Scientist: The target is a CheW-like domain-containing protein from Methylobacterium tarhaniae, possibly just one domain of it: MGAPPPPRPPPRGAAGGGGASRSLLVCRAGAETVGLPLEGVAEVFRFRPCTPVPGAPAALVGLTGRGGILVSVVDLATALGTAPAPPAGADGQGPGHVVVLRRDGPRIGLRVERVLAVAEAAVETSAEGLGRRAVAGYARAAAQGVDEPGFAVIDLASLLAPLLAAGRPGPA
The starting design is a 69-residue minibinder: EEEEEEEAKERIAEIYKALKKVLKRAMREYNEDGDDDDEDFSEDEQKQIEEMAELILSIFFYFWRRRAQ

This is the structural model for those sequences.
Amino acid sequence: MGAPPPPRPPPRGAAGGGGASRSLLVCRAGAETVGLPLEGVAEVFRFRPCTPVPGAPAALVGLTGRGGILVSVVDLATALGTAPAPPAGADGQGPGHVVVLRRDGPRIGLRVERVLAVAEAAVETSAEGLGRRAVAGYARAAAQGVDEPGFAVIDLASLLAPLLAAGRPGPA
Amino acid sequence: EEEEEEEAKERIAEIYKALKKVLKRAMREYNEDGDDDDEDFSEDEQKQIEEMAELILSIFFYFWRRRAQ
Repeated sequence: MGAPPPPRPPPRGAAGGGGASRSLLVCRAGAETVGLPLEGVAEVFRFRPCTPVPGAPAALVGLTGRGGILVSVVDLATALGTAPAPPAGADGQGPGHVVVLRRDGPRIGLRVERVLAVAEAAVETSAEGLGRRAVAGYARAAAQGVDEPGFAVIDLASLLAPLLAAGRPGPA
Repeated sequence: EEEEEEEAKERIAEIYKALKKVLKRAMREYNEDGDDDDEDFSEDEQKQIEEMAELILSIFFYFWRRRAQ
């Protein structure tokens, strides 16, 4: 009677290898395609004319809302510094959507030129993706008929932090 | 010298008041309760207006600094 072989240790990295699959809202921001983590999205509605804010920078499209809940609408392409897309609403109404972010405090919506898909994708979330432009990593589009090499996944907290911090002085 | 800092603070306060007026108008507009502009805002609505005003000011300061260089 030979001794049974020893049990193998479980592979520790196998379950976490290659980055977890994430649900992403795939959007067009200017001329670029980006993914927004769906867990950071509260709702999406089509863009409609906003109440202008006098003196607002170009990135602040204006105010919208429903049921007494105000949403400050920020143009995502402008906030990311991406190349502008061709105009699609000549009279400033522009087609597209507002992606309302899930957060405590005043509501912020991101205007995007188009919502392309909800996709599940593996995200390479290296600590140094593109970091400097609010990018958490990269995902590859599984869209059929398209050889899209991939798209940036946005770190929503990093996107918003400079806007939020400018009104609150940091440590000297 | 320090007179310019006080003037800047007064301009910021004027901007804040103007933002709150726009926000109050927008709140009434998006509340869809008809002609309720005679009623005061609830505590929750006032807090939302003030927090949104602070957010908008922060956005102004961020872009203001980039344009002022």
Where does it sit?

Colleague: Its first helix lies against the target's T51, P54, L63 and G68. Its second runs from target residues L70 and P106, past L60 and P57, to the helix around L163. All structures here are computed, so every effect on binding is a prediction rather than a measurement.

Scientist: Is a candidate with Y30G and M52I predicted to weaken or strengthen the association?

Colleague: Weaken it greatly, leaving no reliable placement on the target. The binder's Y30 had hydrogen-bonded to target T51 and the L63 backbone, while its M52 rested against target L70, V71, S72 and P106. Glycine removes a side chain and tends to loosen helices, and isoleucine branches close to the backbone. Either could be responsible.

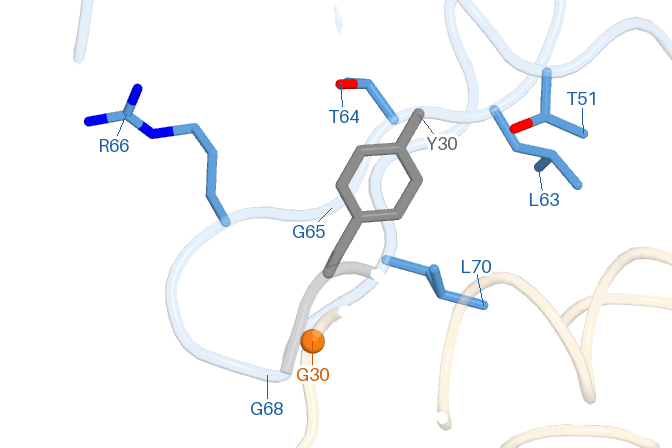
Y30G near target T51, L63 and G65, with the old side chain gray, the new residue orange and target residues blue. These views use one predicted model apiece and draw its polar contacts as dashes; the discussion ignores those that don't recur across predictions.

Scientist: True or false: with Q48N, E51L and I59L, predicted binding falls below that of the starting design.

Colleague: True, far below. The binder's Q48 had hydrogen-bonded to the target backbone at G68 and L70. Asparagine, one carbon shorter, apparently cannot reach and only grazes target I69. The new L51 still meets target P106, and L59 adds target V74 and L163, but binder S58 loses some hydrogen bonds. Those polar losses may outweigh the extra packing.

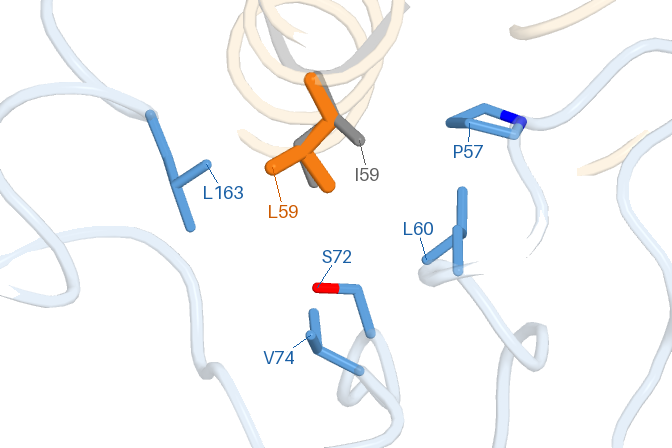
I59L beside target L60, V74 and L163.

Scientist: Do Y30M and M52Q improve predicted binding?

Colleague: No, they're roughly neutral, so the starting design stays. Methionine gives up the tyrosine's hydrogen bonds but lies along target G65, R66 and G68 through L70. Glutamine adds hydrogen bonds to target S72 and the backbone of L70 and R107. Gains and losses may cancel.

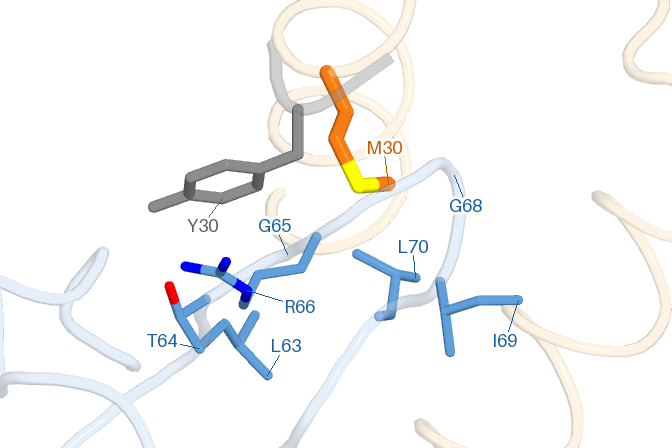
Y30M beside target G65, R66, I69 and L70.

Scientist: Would switching to a candidate with S58N and Y62I give us a better predicted hit?

Colleague: No, a major setback. The binder's S58 had hydrogen-bonded to the target backbone at L163, L164, A166 and G167, where a helix ends. Asparagine bonds only to A165. Isoleucine keeps the tyrosine's partners, target P162 and L163, so I suspect the loss of serine's snug fit, though the pair isn't separated.

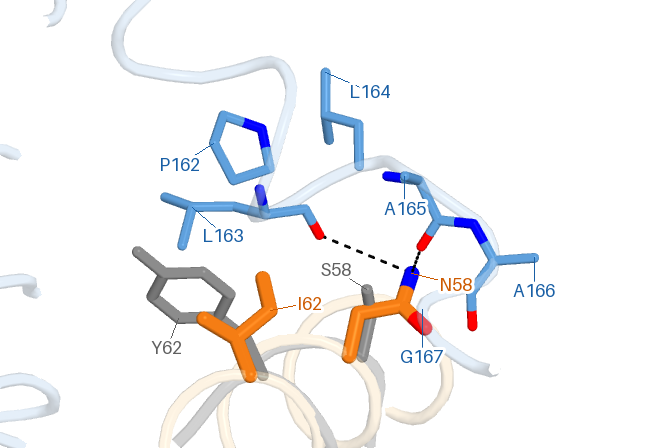
S58N and Y62I along target P162 through G167.

Scientist: Should L23F, E29I and Y62F weaken or strengthen the modelled association?

Colleague: Weaken it. The binder's F23 meets target L70 where leucine met L63, I29 loses a faint contact with target T51, and F62 keeps target P162 and L163. Binder Y30 also loses its hydrogen bonds to target T51 and L63, which may reflect a shift of the first helix.

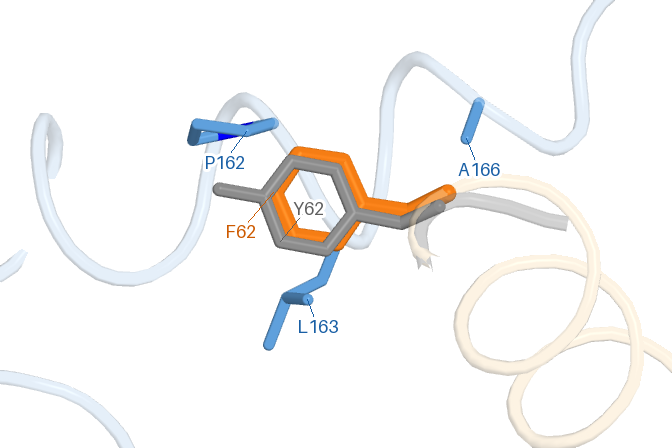
Y62F beside target P162, L163 and A166.

Scientist: True or false: with I15Q, L23T and F63Y, the binder is expected to hold less well than the starting design.

Colleague: False; it's predicted to bind better, and this becomes the best design so far. The substituted residues themselves gain little. Q15 brushes target P54, T23 only skims target L63 and L70, and Y63 keeps target P57 and A59 but loses L163. However, binder M52 and I56 now reach target L63, and Q48 settles against target L70. The smaller residue at 23 may make room, but no single substitution can take the credit.

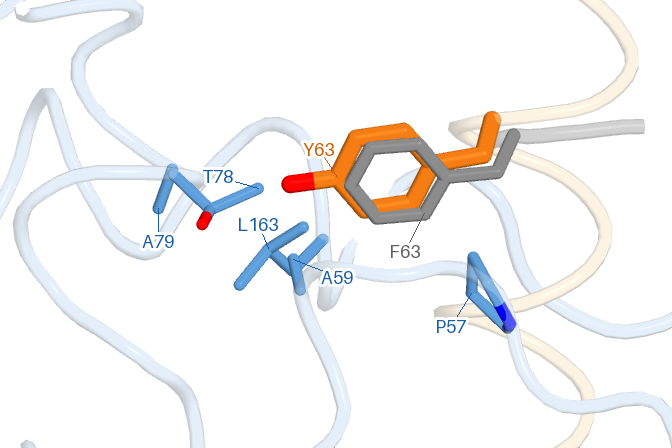
F63Y near target P57, A59, T78 and A79.

Scientist: With those carried forward, do I12A, A26V and R66Y improve predicted binding?

Colleague: No, they make it worse. Binder position 12 has no stable contact either way. Valine at 26 adds target T64 and L70 to alanine's T51 and L63, and tyrosine at 66 removes a positive charge close to target R133. Both sound helpful, so the contacts don't explain this result.

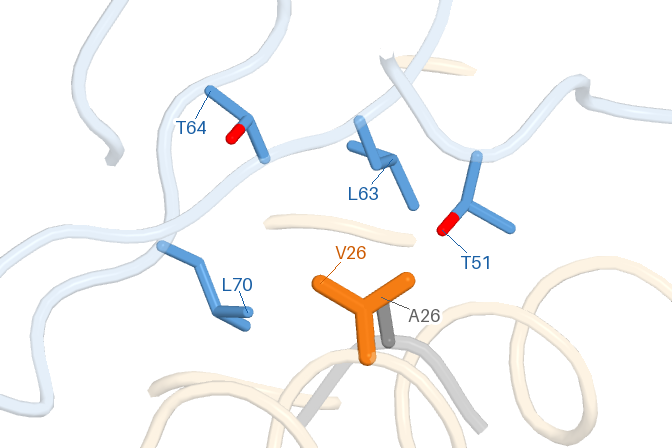
A26V among target T51, L63, T64 and L70.

Scientist: Would replacing the best design so far with an S58I, F60L and F61I candidate be a predicted step forward?

Colleague: No, a step back. Isoleucine at 58 touches target L164 and A166 but has no hydroxyl for hydrogen bonding. The binder's F60 had covered target V53, G55, A56, P57 and L60, whereas leucine covers just A56 and P57. Isoleucine at 61 keeps target A166 and loses G167. Lost bonds and thinner coverage could both contribute.

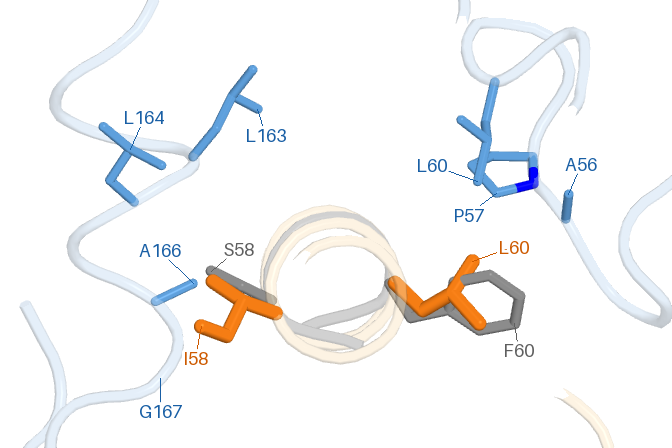
F60L and S58I near target A56, P57, L164 and A166.

Scientist: Are L19K and L55A expected to weaken or strengthen the association?

Colleague: Weaken it severely, with no convincing bound arrangement. The binder's L55 had nestled against target P106 and I108, and alanine probably leaves a hollow there. L19 only grazed target V53, but a charged lysine could disturb that greasy spot or the binder's own fold.

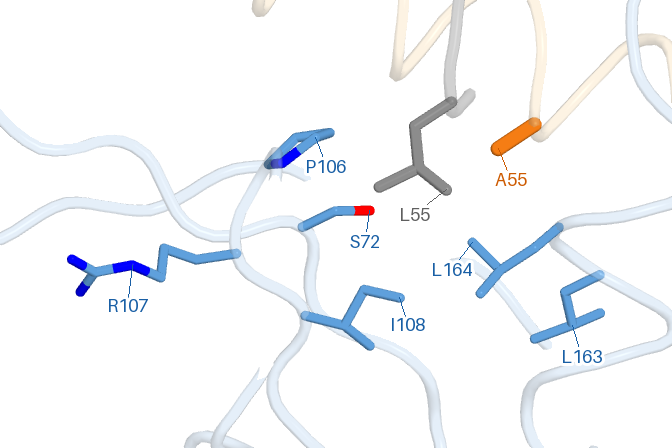
L55A laid onto the earlier design's pose, near target P106 and I108.

Scientist: True or false: with V22H and Q48W, predicted binding no longer matches the best design so far.

Colleague: True, by a wide margin, and the binder's position becomes uncertain. Its V22 had leaned on target P54, and histidine is larger and more polar. Tryptophan at 48 replaces the slim amide that bonded to the backbone of target G68 and L70. Either ring might be hard to accommodate.

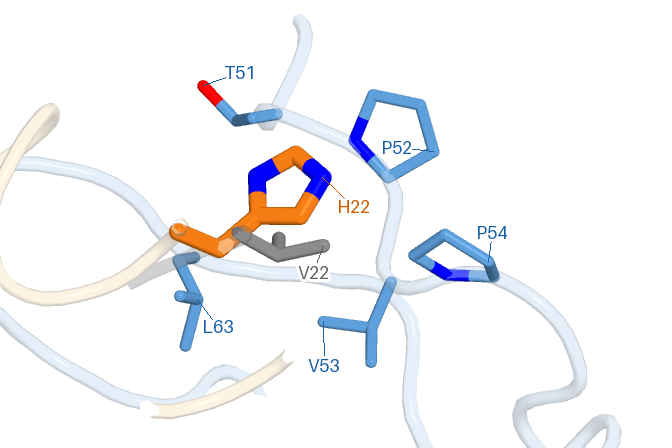
V22H near target T51, V53, P54 and L63.

Scientist: Does combining Q48M, Y63M and R65W improve the binding prediction?

Colleague: No, it makes it much worse. Methionine at 48 has roughly glutamine's length but loses its hydrogen bonds to target G68 and L70. M63 retains target P57 and A59, while W65 trades arginine's bond to the target's A166 backbone for a glancing contact with R133. Binder S58 loses bonds too. This suggests that length alone isn't enough at 48, although the other losses may matter.

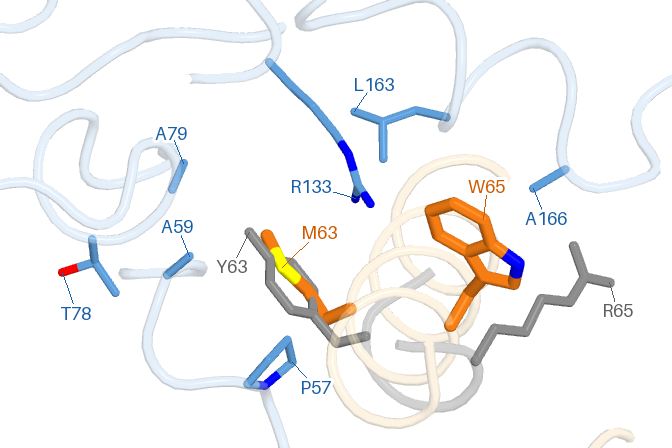
Y63M and R65W near target P57, A59, R133 and A166.

Scientist: Would moving to M27N and E51D improve our predicted hit?

Colleague: No, it's a large setback, with no dependable bound pose. The binder's M27 had rested on target L70, and its E51 on target P106. Both replacements are shorter, poorer at nonpolar packing and less comfortable in a helix, so either could undermine the fit.

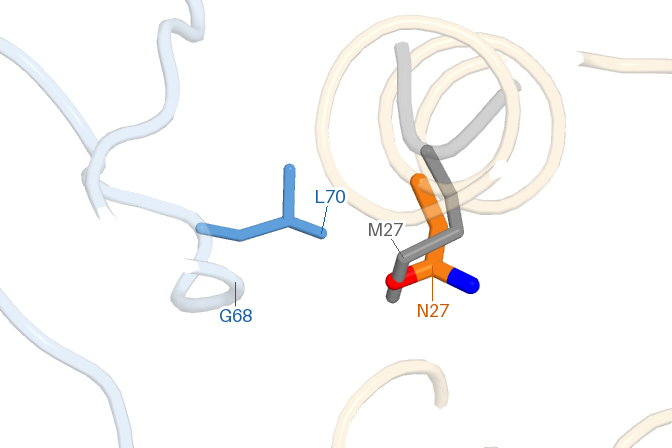
M27N near target G68 and L70.

Scientist: Do L57R and F61Y weaken or strengthen the computed association?

Colleague: They weaken it. The binder's L57 had no lasting target contact, and arginine merely brushes target G167. Tyrosine at 61 keeps target A166 but loses G167. These small changes explain little, though the leucine may have been supporting the binder's own fold.

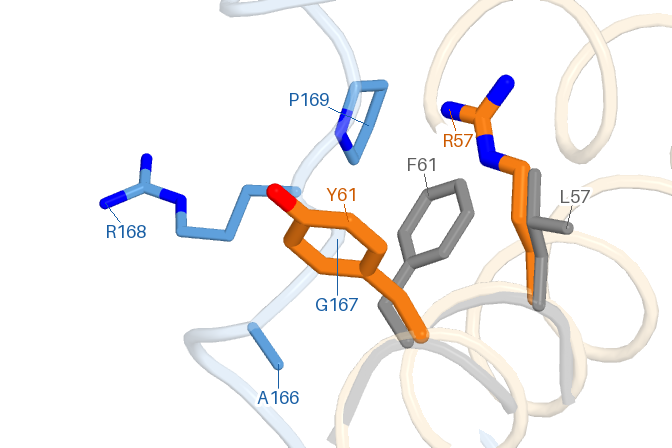
F61Y and L57R near target A166 through P169.

Scientist: True or false: with Y30I and M52H, modelled binding drops below the best design so far.

Colleague: False; it improves, making this the best design so far. Isoleucine lies against target G65, G68, I69 and L70, where tyrosine had been resting on T64 and G65. Histidine keeps all of methionine's partners, adds target R107, and hydrogen-bonds to target S72 and the L70 backbone. The earlier glutamine also made hydrogen bonds here, in a neutral candidate, so keeping broad packing alongside them may be what counts. Still, either substitution could carry the gain.

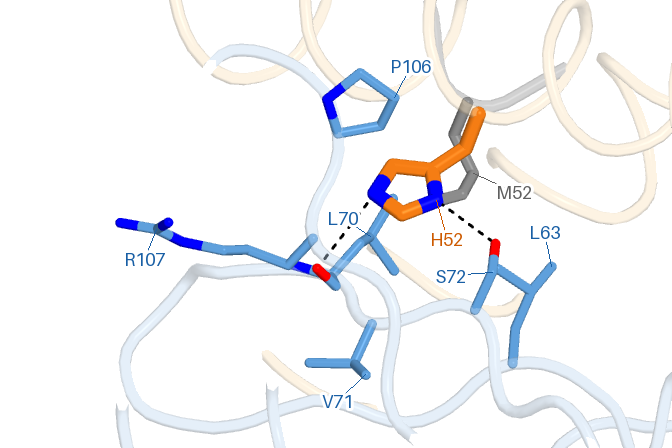
M52H among target L63, L70, S72, P106 and R107.

Scientist: Building on that, do A26E, N31K and F61V improve predicted binding?

Colleague: No, it's about level, and they aren't kept. The binder's E26 hydrogen-bonds to target T51, but its E29 stops doing so, and Q48 loses its bond to target G68. K31 gives up a faint touch on that glycine. V61 keeps target A166 and G167, suggesting that a ring is optional there.

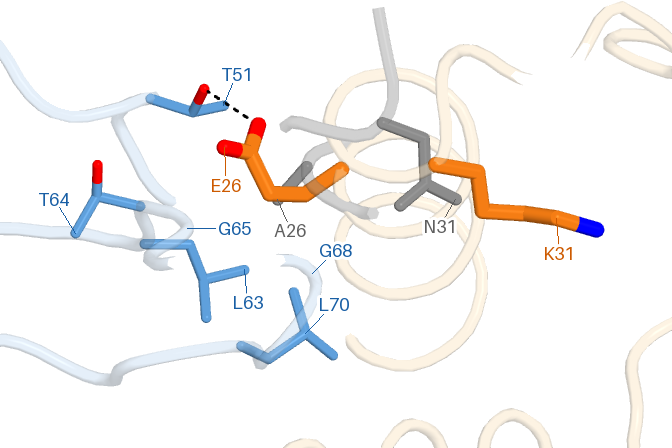
A26E and N31K near target T51, L63 and G68.

Scientist: Would exchanging the best design so far for a V22T, A26E and A68M candidate be a predicted upgrade?

Colleague: No, a steep decline. The binder's V22 had sat against target V53, whereas threonine only skims T51 through P54 and L63. E26 again takes over the bond to target T51, M68 makes no stable contact, and binder H52 loses target L63. Since A26E also appears in a neutral candidate, I suspect the polar threonine, but that is an inference.

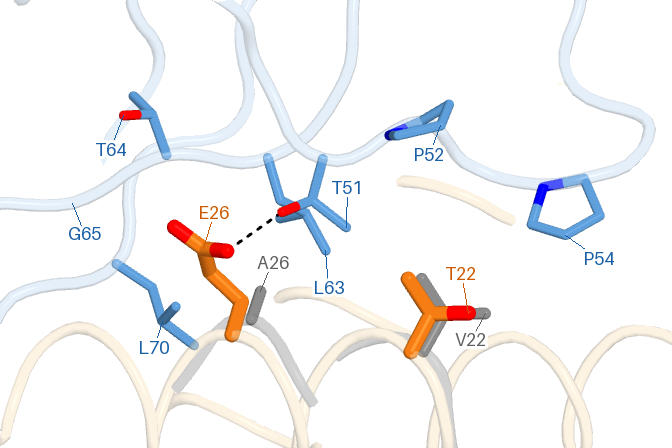
A26E and V22T near target T51, P54 and L63.

Scientist: Which design comes out best overall?

Colleague: The one carrying I15Q, L23T, Y30I, M52H and F63Y. It has a confidently modelled interface and is predicted to bind far better than the start: EEEEEEEAKERIAEQYKALKKVTKRAMREINEDGDDDDEDFSEDEQKQIEEHAELILSIFFYYWRRRAQ

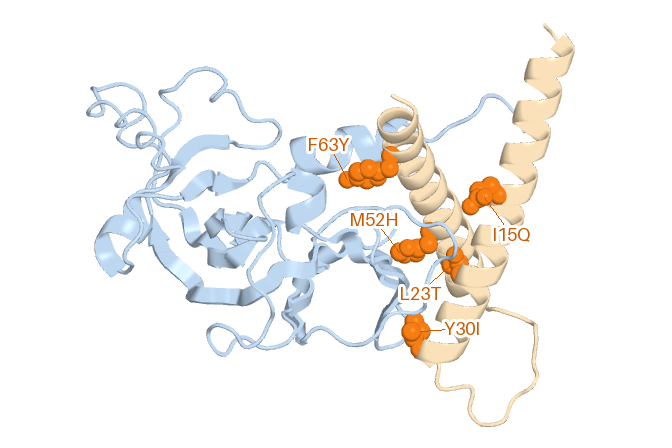
The final complex, with the target pale blue, the binder pale orange and side chains that differ from the start as orange spheres.

Scientist: What does this target want from a binder?

Colleague: The predictions favor nonpolar packing combined with hydrogen bonds to exposed target backbone. On the binder's second helix, that means glutamine at 48 reaching target G68 and L70, histidine at 52 both packing and bonding around target L70 and S72, and a small serine at 58 where the target's helix ends. Around them, L55, I56 and I59 cover target P106, I108 and L60, while rings at 60, 62 and 63 lie against the target's proline-rich edges. On the first helix, they favor nonpolar V22, M27 and I30, with a small residue at 23.

They argue against replacing binder Q48 or S58, shrinking L55 or F60, and putting polar residues at 22 or 27. Since every candidate combines substitutions, each of these preferences remains an inference.